# A nanobody against a BLUF domain: reading the interface through replacements

The target is a BLUF domain-containing protein from Sphingomonadaceae, and the sequence used here may be just one domain of it. BLUF domains are flavin-based sensors of blue light.

Target sequence: MKRLLYISTARSILHASELDDLLLKAREANSRVGITGLLIVGGRRFLQVLEGADEAIAATYERIRHDPRHFALVKLHDKEVGSRAFGSWAMGFEQVVDG

The binder is a 119-residue nanobody (VHH) whose variable loops are CDR1, CDR2 and CDR3. Numbering runs sequentially along each chain, with no antibody scheme applied.

Starting nanobody: EVQLQESGGGLVQAGGSLRLSCAASGRTSSIVLNGWFRQAPGKEREFVAEIWRIRGVIYYADSVKGRFTISRDNAKNTVYLQMNSLKPEDTAVYYCAAIGRGYDLNLYWGQGTQVTVSS

Folding the sequences together gives this model.
């Protein structure tokens, strides 16, 4: 099982409806391939962790890399793991508010 | 802005212990992830440990699992790395890191603290 952590930058700040649509699509795609994770959004930056089978993570990361809605991806680490840390969430979500 | 200040590095014999501290100041309530990385001479910086704000999720590199413990004291805005059973291979400059919000989510680094483990 693999764990992938990365940060990326959106080309523009997503409005609420755009973010809801992104999350709906991500949750649907992740459920189909057994991926769990967490997305944290602060301004235009995304911090994302994904957990799943090696092949599923590789395919999902390739799709994400080619998504035109963001750029400047920085992979922080990509590791084999024995168990899930975010297994209750197909894609958990949090928005960081300054304060 | 988040500022990070490391302390606790030094020289120790193999098998010994050290505790590193990373004091955070500034917008510390916006920190969502704290971590430790290290860089040995001639090598690339490598991940050591991380602790998430959500559920206190903790993750270690395989090379330190069982020997190192990351912890966070929210009242002091300080993250610790307890390093036990130290080996010469642990010799490196250790950097603390944080991901938190200024205007956007940013990755912040400390200045580094040297850890030297003698045989």
């Amino acid at each position: 099982m693999k764990r992938l952590l990365y940060i990326s930058t959106a080309r523009s700040i997503l409005h609420a409806s755009e973010l809801d649509d992104l999350l709906l699509k991500a949750r649907e795609a992740n459920s189909r391939v057994g991926i769990t994770g967490l997305l944290i959004v602060g301004g235009r930056r995304f911090l994302q962790v994904l957990e799943g089978a090696d092949e599923a993570i590789a395919a999902t990361y390739e799709r994400i890399r080619h998504d035109p809605r963001h750029f400047a991806l920085v992979k922080l680490h990509d590791k084999e793991v024995g168990s899930r840390a975010f297994g209750s969430w197909a894609m958990g979500f949090e928005q960081v508010v300054d304060g | 802005e988040v500022q990070l200040q490391e302390s606790g590095g030094g020289l120790v014999q193999a098998g010994g212990s050290l505790r590193l501290s990373c004091a955070a100041s500034g917008r510390t309530s916006s920190i969502v992830l704290n971590g430790w990385f290290r860089q040995a001479p001639g090598k690339e910086r490598e991940f050591v440990a991380e602790i998430w704000r959500i559920r206190g999720v903790i993750y270690y590199a395989d090379s330190v699992k069982g020997r190192f413990t990351i912890s966070r004291d929210n009242a002091k805005n300080t993250v610790y790395l307890q390093m036990n059973s130290l080996k010469p291979e642990d010799t490196a400059v250790y950097y603390c890191a944080a991901i938190g919000r200024g205007y956007d989510l940013n990755l912040y680094w400390g200045q580094g603290t040297q850890v030297t483990v003698s045989s």

The site on the target spans β-strands bearing residues such as Leu5, Ile40 and Leu47, along with the loops around Arg44, Phe86 and Asp98. All structures and binding outcomes here are computed from modelled interfaces, not measured.

Each variant is built on the incumbent, the best design so far, and compared with it. Replaced positions always belong to the binder, and the residues they touch belong to the target.

## 1. p.Tyr103Arg

Tyr103 lies in CDR3. Its partners are unknown, because the starting design cannot be placed reliably on the target. With arginine here, predicted binding rises, and the variant becomes the incumbent. Arg103 only grazes target Gly43, too little contact to explain the gain.

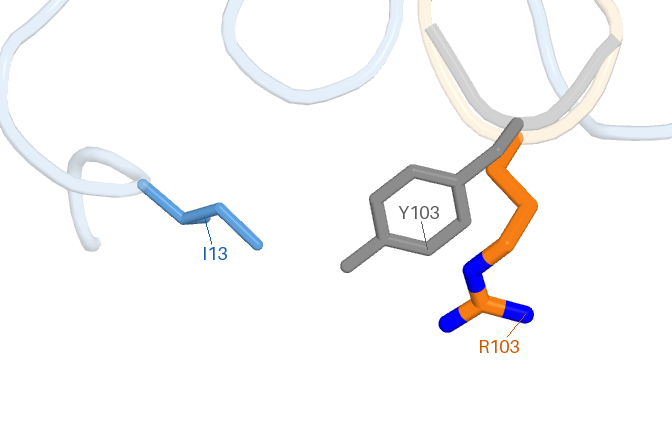
The p.Tyr103Arg replacement with target Ile13; in close-ups the old side chain is gray, the new one orange and target residues blue. The close-ups each come from a single predicted structure, whose polar contacts are dashed; the description keeps to bonds found in a majority of the models.

## 2. p.Leu33Trp/p.Arg101Leu

Leu33 in CDR1 rests on target Leu47. Arg101 in CDR3 lies against Gly42, Val96 and Val97 and hydrogen-bonds to the Val96 backbone. Modelled binding goes up, and both replacements are kept.

Trp33 reaches Leu5 and Leu76, while Leu101 retains the packing without the hydrogen bond. Binder Tyr59 loses a hydrogen bond to target Glu51. Both new side chains suit greasy surroundings, but their shares cannot be separated here.

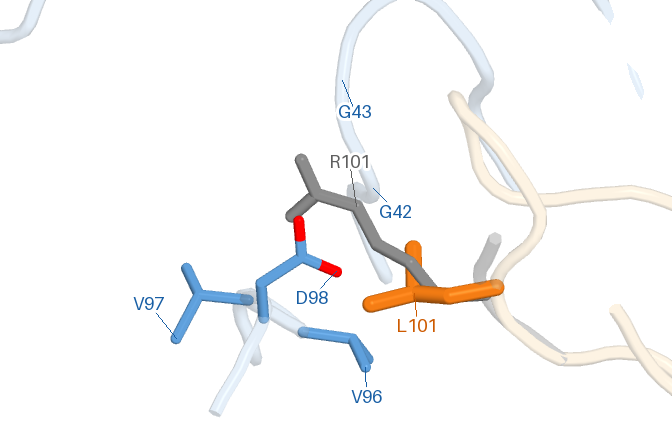
The p.Arg101Leu replacement with target Gly42, Gly43 and Val96 to Asp98.

## 3. p.Trp33Leu

This variant restores leucine where Trp33 meets target Leu5 and Leu76. Relative to the incumbent, it is predicted to be a far poorer binder, so tryptophan stays. No dependable pose remains. This single change isolates the value of Trp33, whose broad ring probably covers hydrophobic surface that leucine cannot span.

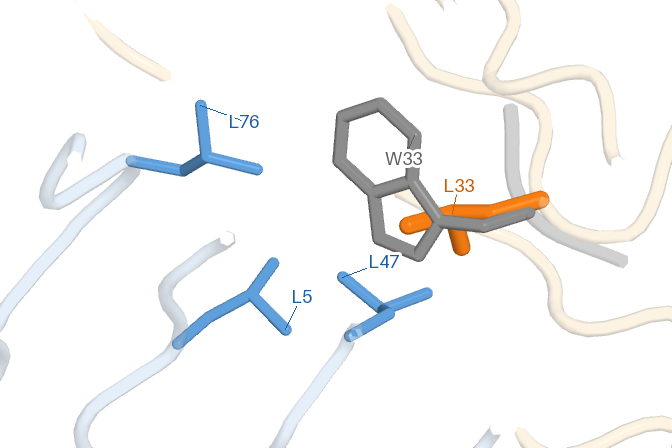
The p.Trp33Leu replacement with target Leu5, Leu47 and Leu76.

## 4. p.Arg27Glu/p.Trp52Phe/p.Leu101Ile/p.Leu105Val

Arg27 in CDR1 pairs with target Asp98, and Trp52 in CDR2 nestles among Leu5, Leu38, Ile40, Leu47, Val49 and Phe86. In CDR3, Leu101 touches Gly42, Val96 and Val97, while Leu105 lies against Ile40 and hydrogen-bonds through its backbone to Gly42 and Arg45.

The set is expected to make the nanobody bind far worse and is discarded. Its placement becomes uncertain. Charge reversal beside Asp98 and smaller or reshaped hydrophobic side chains are all plausible causes.

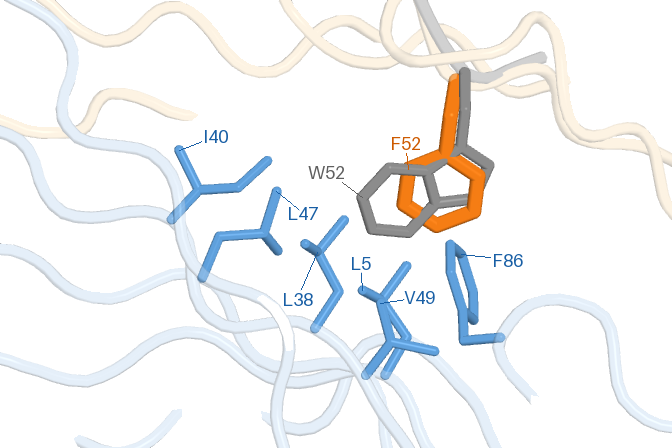
The p.Trp52Phe replacement with target Leu5, Leu38, Ile40, Leu47, Val49 and Phe86.

## 5. p.Leu101Met/p.Asp104Asn

Leu101 sits by target Gly42, Val96 and Val97. Nearby in CDR3, Asp104 lies along Gly43 to Arg45 and hydrogen-bonds to the Arg44 backbone. The pair seems neutral for predicted binding, and the incumbent stands.

Met101 exchanges Val97 for Asp98, and binder Trp52 loses touch with Ile40. Asn104 keeps the hydrogen bond, which suggests that this position can do without a charge.

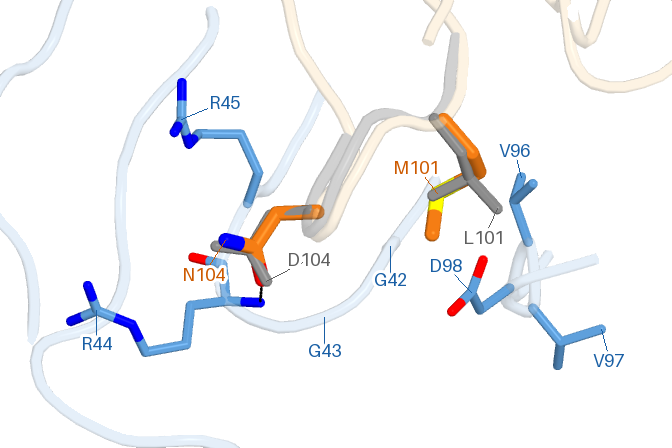
The p.Leu101Met/p.Asp104Asn pair with target Gly42 to Arg45 and Val96 to Asp98.

## 6. p.Leu101Met/p.Gly102Tyr

The same Leu101 replacement now accompanies a change at Gly102, which has no consistent partner. Binding rises in the model, and this variant takes over.

Met101 keeps leucine's contacts and adds Asp98, which Tyr102 merely brushes. Binder Phe47 gains target Lys79, Tyr59 hydrogen-bonds to the Ala85 backbone, and the Arg103 backbone bonds to Asp98. Replacing a flexible glycine may steady CDR3, though neither replacement is tested alone.

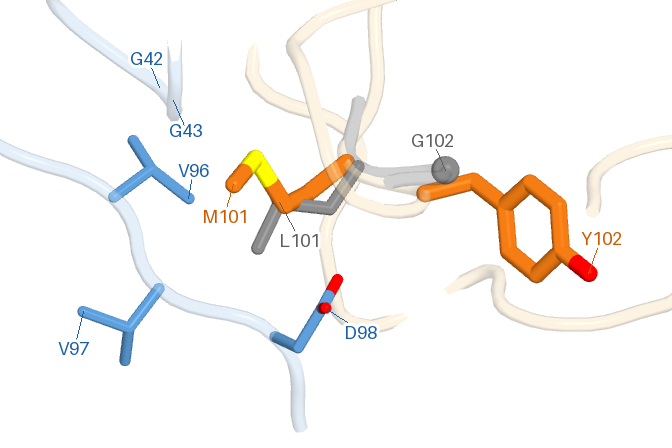
The p.Leu101Met/p.Gly102Tyr pair with target Gly42, Gly43 and Val96 to Asp98.

## 7. p.Arg27His/p.Ile54Ala

Arg27 now only skims target Asp98 and Gly99, while Ile54 in CDR2 leans on Leu38. Computed binding goes down, and neither change is kept.

His27 has no stable partner, and Ala54 scarcely reaches Leu38 and Glu94. Binder framework residues Phe37 and Phe47 lose Leu76 and Lys79, respectively. Reduced cover over Leu38 is a likely contributor.

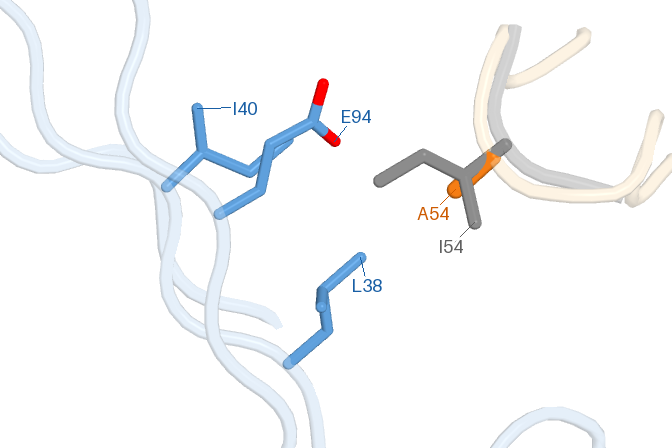
The p.Ile54Ala replacement with target Leu38, Ile40 and Glu94.

## 8. p.Ser29Gln/p.Trp33Gly/p.Ile99Val/p.Arg103Ile

In CDR1, Ser29 makes no lasting contact and Trp33 covers target Leu5 and Leu76. In CDR3, Ile99 touches Ile7 and Leu47, and the Arg103 backbone bonds to Asp98. Against the incumbent, this is a much poorer binder by prediction, and it is dropped.

The model settles on no clear pose. Removing the Trp33 ring could suffice, given variant 3, but the other replacements may contribute.

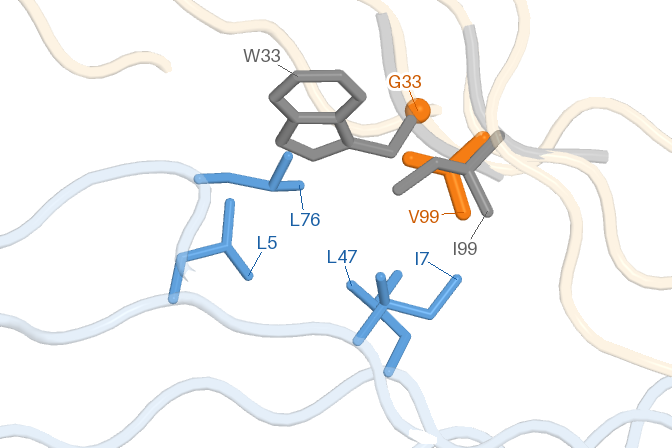
The p.Trp33Gly and p.Ile99Val replacements, laid onto the earlier design's pose, with target Leu5, Ile7, Leu47 and Leu76.

## 9. p.Arg55Met/p.Met101Val

Arg55 in CDR2 lies on target Trp89, and Met101 stretches across Gly42 and Val96 to Asp98. These replacements are modelled to make the nanobody bind worse, so the incumbent remains.

Met55 still meets Trp89, but Val101 retains only Val96, suggesting that valine is too short. Binder Glu50 loses its salt bridge to target Arg3, among other losses, and new contacts from Arg103 and Leu105 evidently do not compensate.

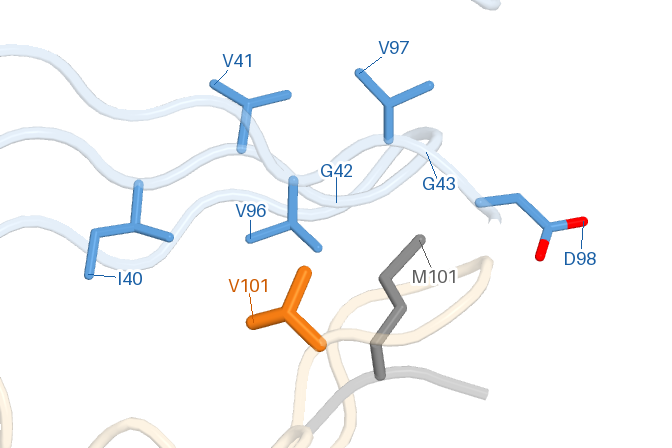
The p.Met101Val replacement with target Ile40 to Gly43 and Val96 to Asp98.

## 10. p.Tyr59Leu/p.Asn106Trp

Tyr59 in CDR2 touches target Arg3, Lys79, Val81 and Ala85, hydrogen-bonding to the Ala85 backbone. Asn106 in CDR3 hydrogen-bonds to Arg45. The pair appears to hurt predicted binding and is set aside.

Leu59 settles against His77, Lys79 and Val81, while Trp106 simply leans on Arg45. Both hydrogen bonds disappear, and binder Val32 and Trp52 lose Ile40. These losses may outweigh the packing gained along CDR3.

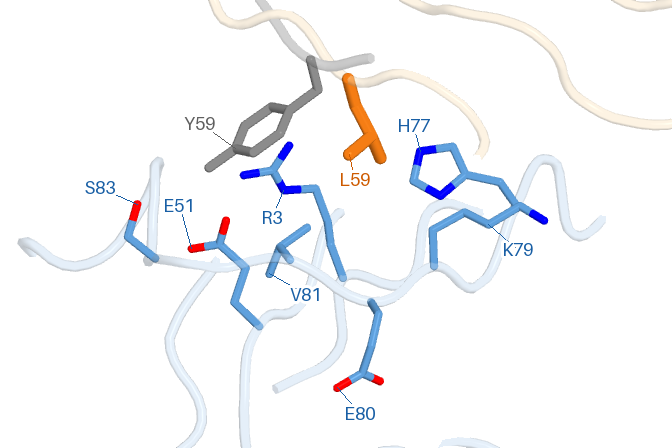
The p.Tyr59Leu replacement with target Arg3, Glu51, His77, Lys79 to Val81 and Ser83.

## 11. p.Ile99Leu

Ile99, at the base of CDR3, contacts target Ile7 and Leu47. With its isomer in place, binding drops in the model, and isoleucine is retained.

Leu99 touches the same residues. Nearby hydrophobic contacts even increase, although the binder's Tyr60 backbone loses a hydrogen bond to Lys79. The contacts offer no clear explanation; a preference for β-branching here is one possibility.

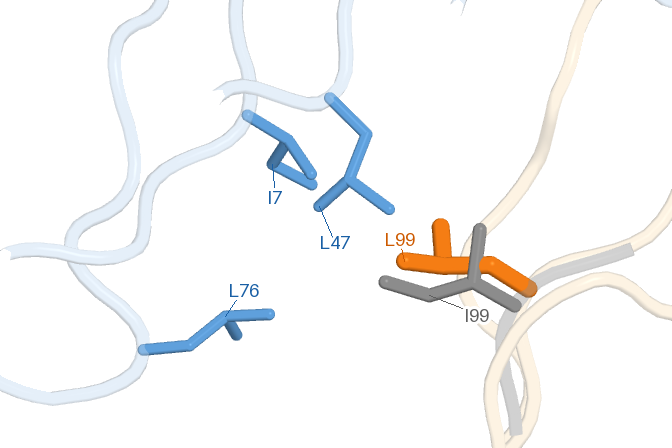
The p.Ile99Leu replacement with target Ile7, Leu47 and Leu76.

## 12. p.Arg55Gly/p.Ile99Val/p.Arg103Gly/p.Asp104Asn

Arg55 rests on target Trp89, Ile99 meets Ile7 and Leu47, and the Arg103 backbone bonds to Asp98. Asp104 makes both a salt bridge and a hydrogen bond with Arg44. Predicted binding goes up, and all four replacements enter the incumbent.

Gly55 leaves Trp89 and Val99 keeps only Leu47. Gly103 and Asn104 preserve the hydrogen bonds, but the salt bridge goes. Binder Val32, Trp33 and Lys65 gain target Val96, Leu47 and Ser83, respectively, while Glu50 loses His77 and Phe47 loses Lys79. Trimming side chains may let the loops seat better, but no single change can be credited.

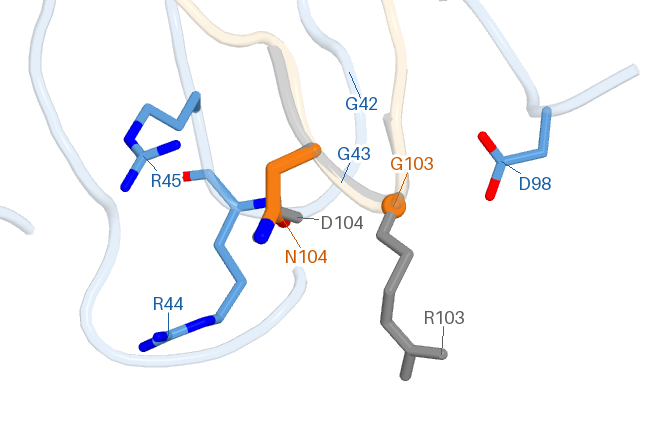
The p.Arg103Gly and p.Asp104Asn replacements with target Gly42 to Arg45 and Asp98.

## 13. p.Met101Arg/p.Tyr102Gly

Met101 spans target Gly42 and Val96 to Asp98, and Tyr102 just reaches Asp98. Restoring both starting residues yields a far poorer predicted binder than the incumbent, which stays.

Arg101 keeps methionine's partners and adds a hydrogen bond to the Val96 backbone, while Gly102 makes no regular contact. Binder Val32 loses Val96, and Tyr59 loses Ser83 and Ala85. Charge beside the valines may be costly, or consecutive glycines at 102 and 103 may loosen the loop.

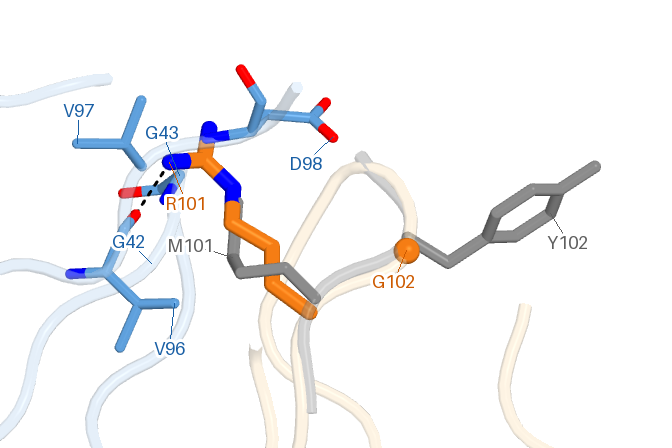
The p.Met101Arg/p.Tyr102Gly pair with target Gly42, Gly43 and Val96 to Asp98.

## 14. p.Leu105Arg

Leu105 lies along target Ile40, Val41, Gly42 and Arg45, with backbone hydrogen bonds to Gly42 and Arg45. Arginine is expected to make the nanobody bind worse and is not adopted.

The pose shifts, leaving Arg105 in marginal contact with Arg45 and pulling binder Ile54 off Leu38. A positive charge probably fits badly between a hydrophobic strand and a target arginine.

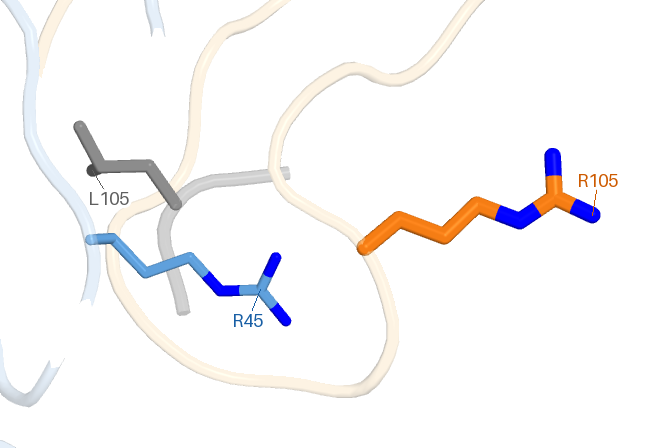
The p.Leu105Arg replacement with target Arg45, the old binder laid onto the new pose.

## 15. p.Tyr102His/p.Gly103Ala

Tyr102 grazes target Asp98, to which the Gly103 backbone hydrogen-bonds. The pair looks neutral for modelled binding, so the incumbent is unchanged. His102 and Ala103 reproduce both contacts. A bond made by the main chain plausibly tolerates different side chains, and arginine also supported it earlier.

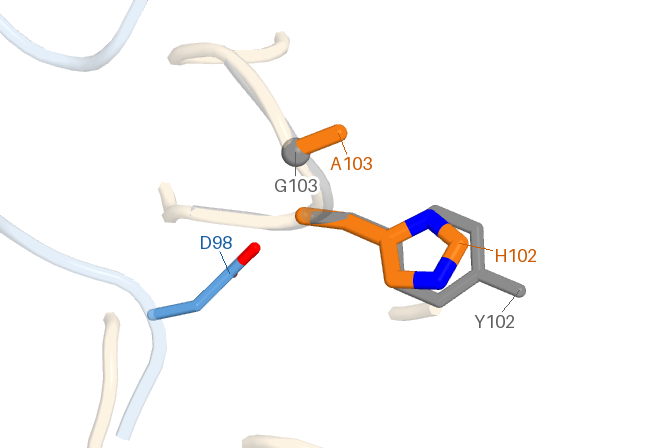
The p.Tyr102His/p.Gly103Ala pair with target Asp98.

## 16. p.Glu50Met/p.Val57Met

In CDR2, Glu50 forms a salt bridge with target Arg3, and Val57 sits against Phe86. With methionine at both, predicted binding drops sharply, and the variant is rejected.

No trustworthy pose survives. Met50 cannot balance the charge of Arg3, and Met57 may be too long for its space; either could be responsible.

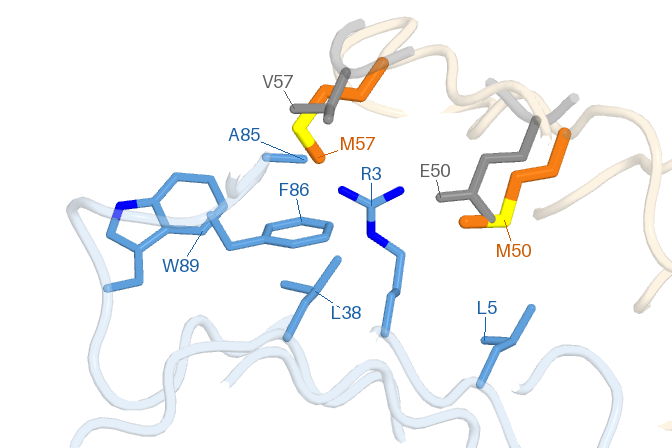
The p.Glu50Met/p.Val57Met pair with target Arg3, Leu5, Leu38, Ala85, Phe86 and Trp89.

## 17. p.Val57Ser

Here Val57, the partner of target Phe86, changes alone. Computed binding goes down steeply, so valine stays.

Ser57 leaves Phe86 and makes only glancing contact with Arg3 and Ala85. Binder Tyr59 and Lys65 lose their hydrogen bonds to Ser83. A compact hydrophobic side chain apparently secures this target loop as a small polar one cannot.

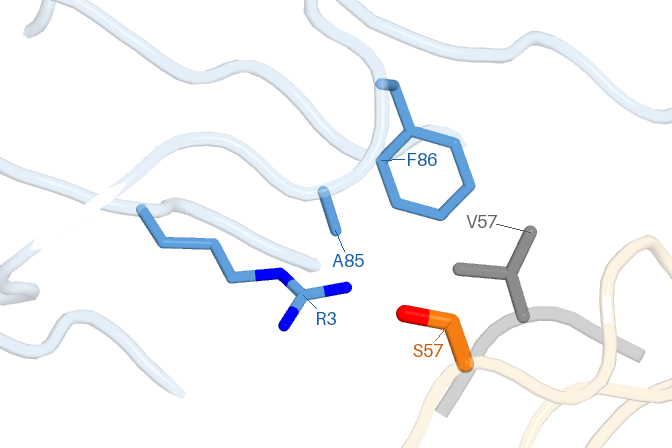
The p.Val57Ser replacement with target Arg3, Ala85 and Phe86.

## 18. p.Trp52Leu/p.Tyr102Asn

Trp52 occupies the patch formed by target Leu5, Leu38, Ile40, Leu47, Val49 and Phe86, whereas Tyr102 only skirts Asp98. Compared with the incumbent, the variant is predicted to be a much poorer binder and is not kept.

Leu52 loses Leu5 and Leu38 and holds the rest only faintly, while Asn102 remains peripheral. An underfilled patch is the likelier cause, although position 52 is not changed alone.

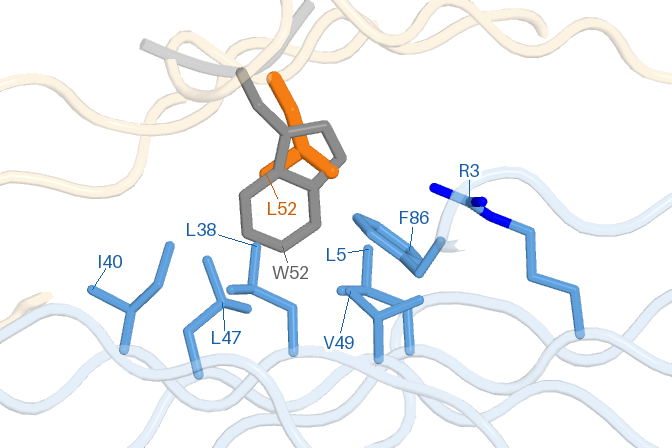
The p.Trp52Leu replacement with target Arg3, Leu5, Leu38, Ile40, Leu47, Val49 and Phe86.

## 19. p.Tyr59Ile

Tyr59 touches target Arg3, Val81 and Ala85 and hydrogen-bonds to the Ser83 backbone. With isoleucine, the nanobody is expected to bind about the same, and the incumbent holds.

Ile59 meets Arg3, Ala85 and Phe86. Binder Glu50 trades its Arg3 salt bridge for a hydrogen bond to His77. The new contacts may offset the lost ones, so neither the tyrosine hydroxyl nor that salt bridge appears indispensable.

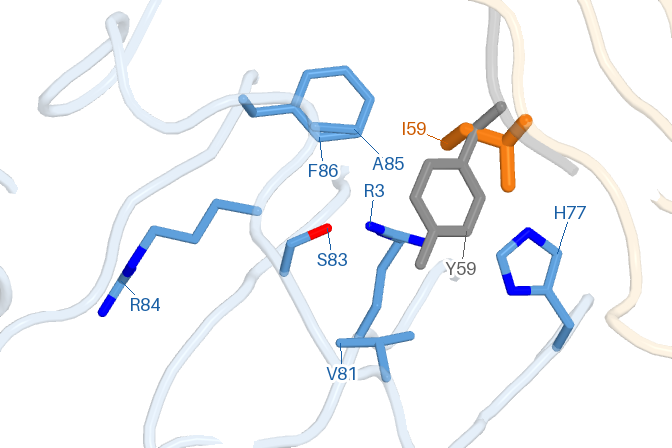
The p.Tyr59Ile replacement with target Arg3, His77, Val81 and Ser83 to Phe86.

## The resulting design

Variant 12 is the best overall. It is predicted to bind far better than the start, and its interface is modelled with confidence. Its accumulated replacements are p.Leu33Trp/p.Arg55Gly/p.Ile99Val/p.Arg101Met/p.Gly102Tyr/p.Tyr103Gly/p.Asp104Asn.

Final nanobody: EVQLQESGGGLVQAGGSLRLSCAASGRTSSIVWNGWFRQAPGKEREFVAEIWRIGGVIYYADSVKGRFTISRDNAKNTVYLQMNSLKPEDTAVYYCAAVGMYGNLNLYWGQGTQVTVSS

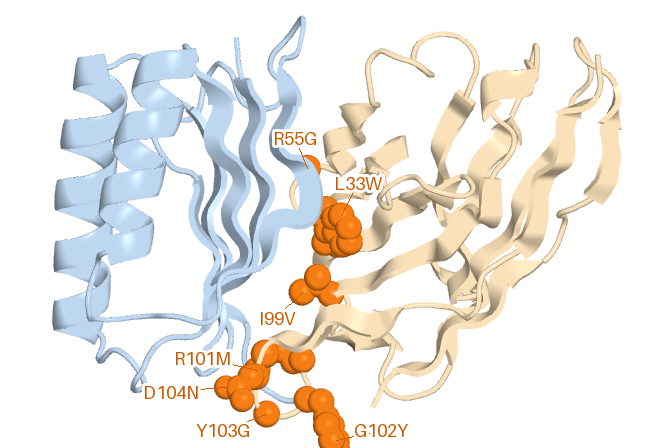
The whole final complex, with the target pale blue, the binder pale orange and side chains that differ from the start as orange spheres.

## What the target asks of a binder

The predictions favor broad hydrophobic cover of the target's strands: binder Trp33 over Leu5 and Leu47, Trp52 in the patch bounded by Leu38, Val49 and Phe86, and compact Val57 against Phe86. In CDR3 they favor Leu105 along Ile40 to Gly42 and a long uncharged side chain, such as methionine, at 101 beside Val96. Support is most direct at 33, 57 and 105, each changed alone.

Around this core, the best model places binder Glu50 against target Arg3, Arg53 against Glu94 and Asn106 against Arg45, though none is tested in isolation. Hydrogen bonds involving main-chain atoms tie CDR3 to Gly42, Arg44 and Asp98. Positions 59, 102, 103 and 104 accept some variation.

The predictions disfavor a polar residue at 57, arginine at 105, leucine at 99 and smaller side chains at 33 or, less certainly, at 52 and 54. They also caution against restoring arginine at 101 together with glycine at 102.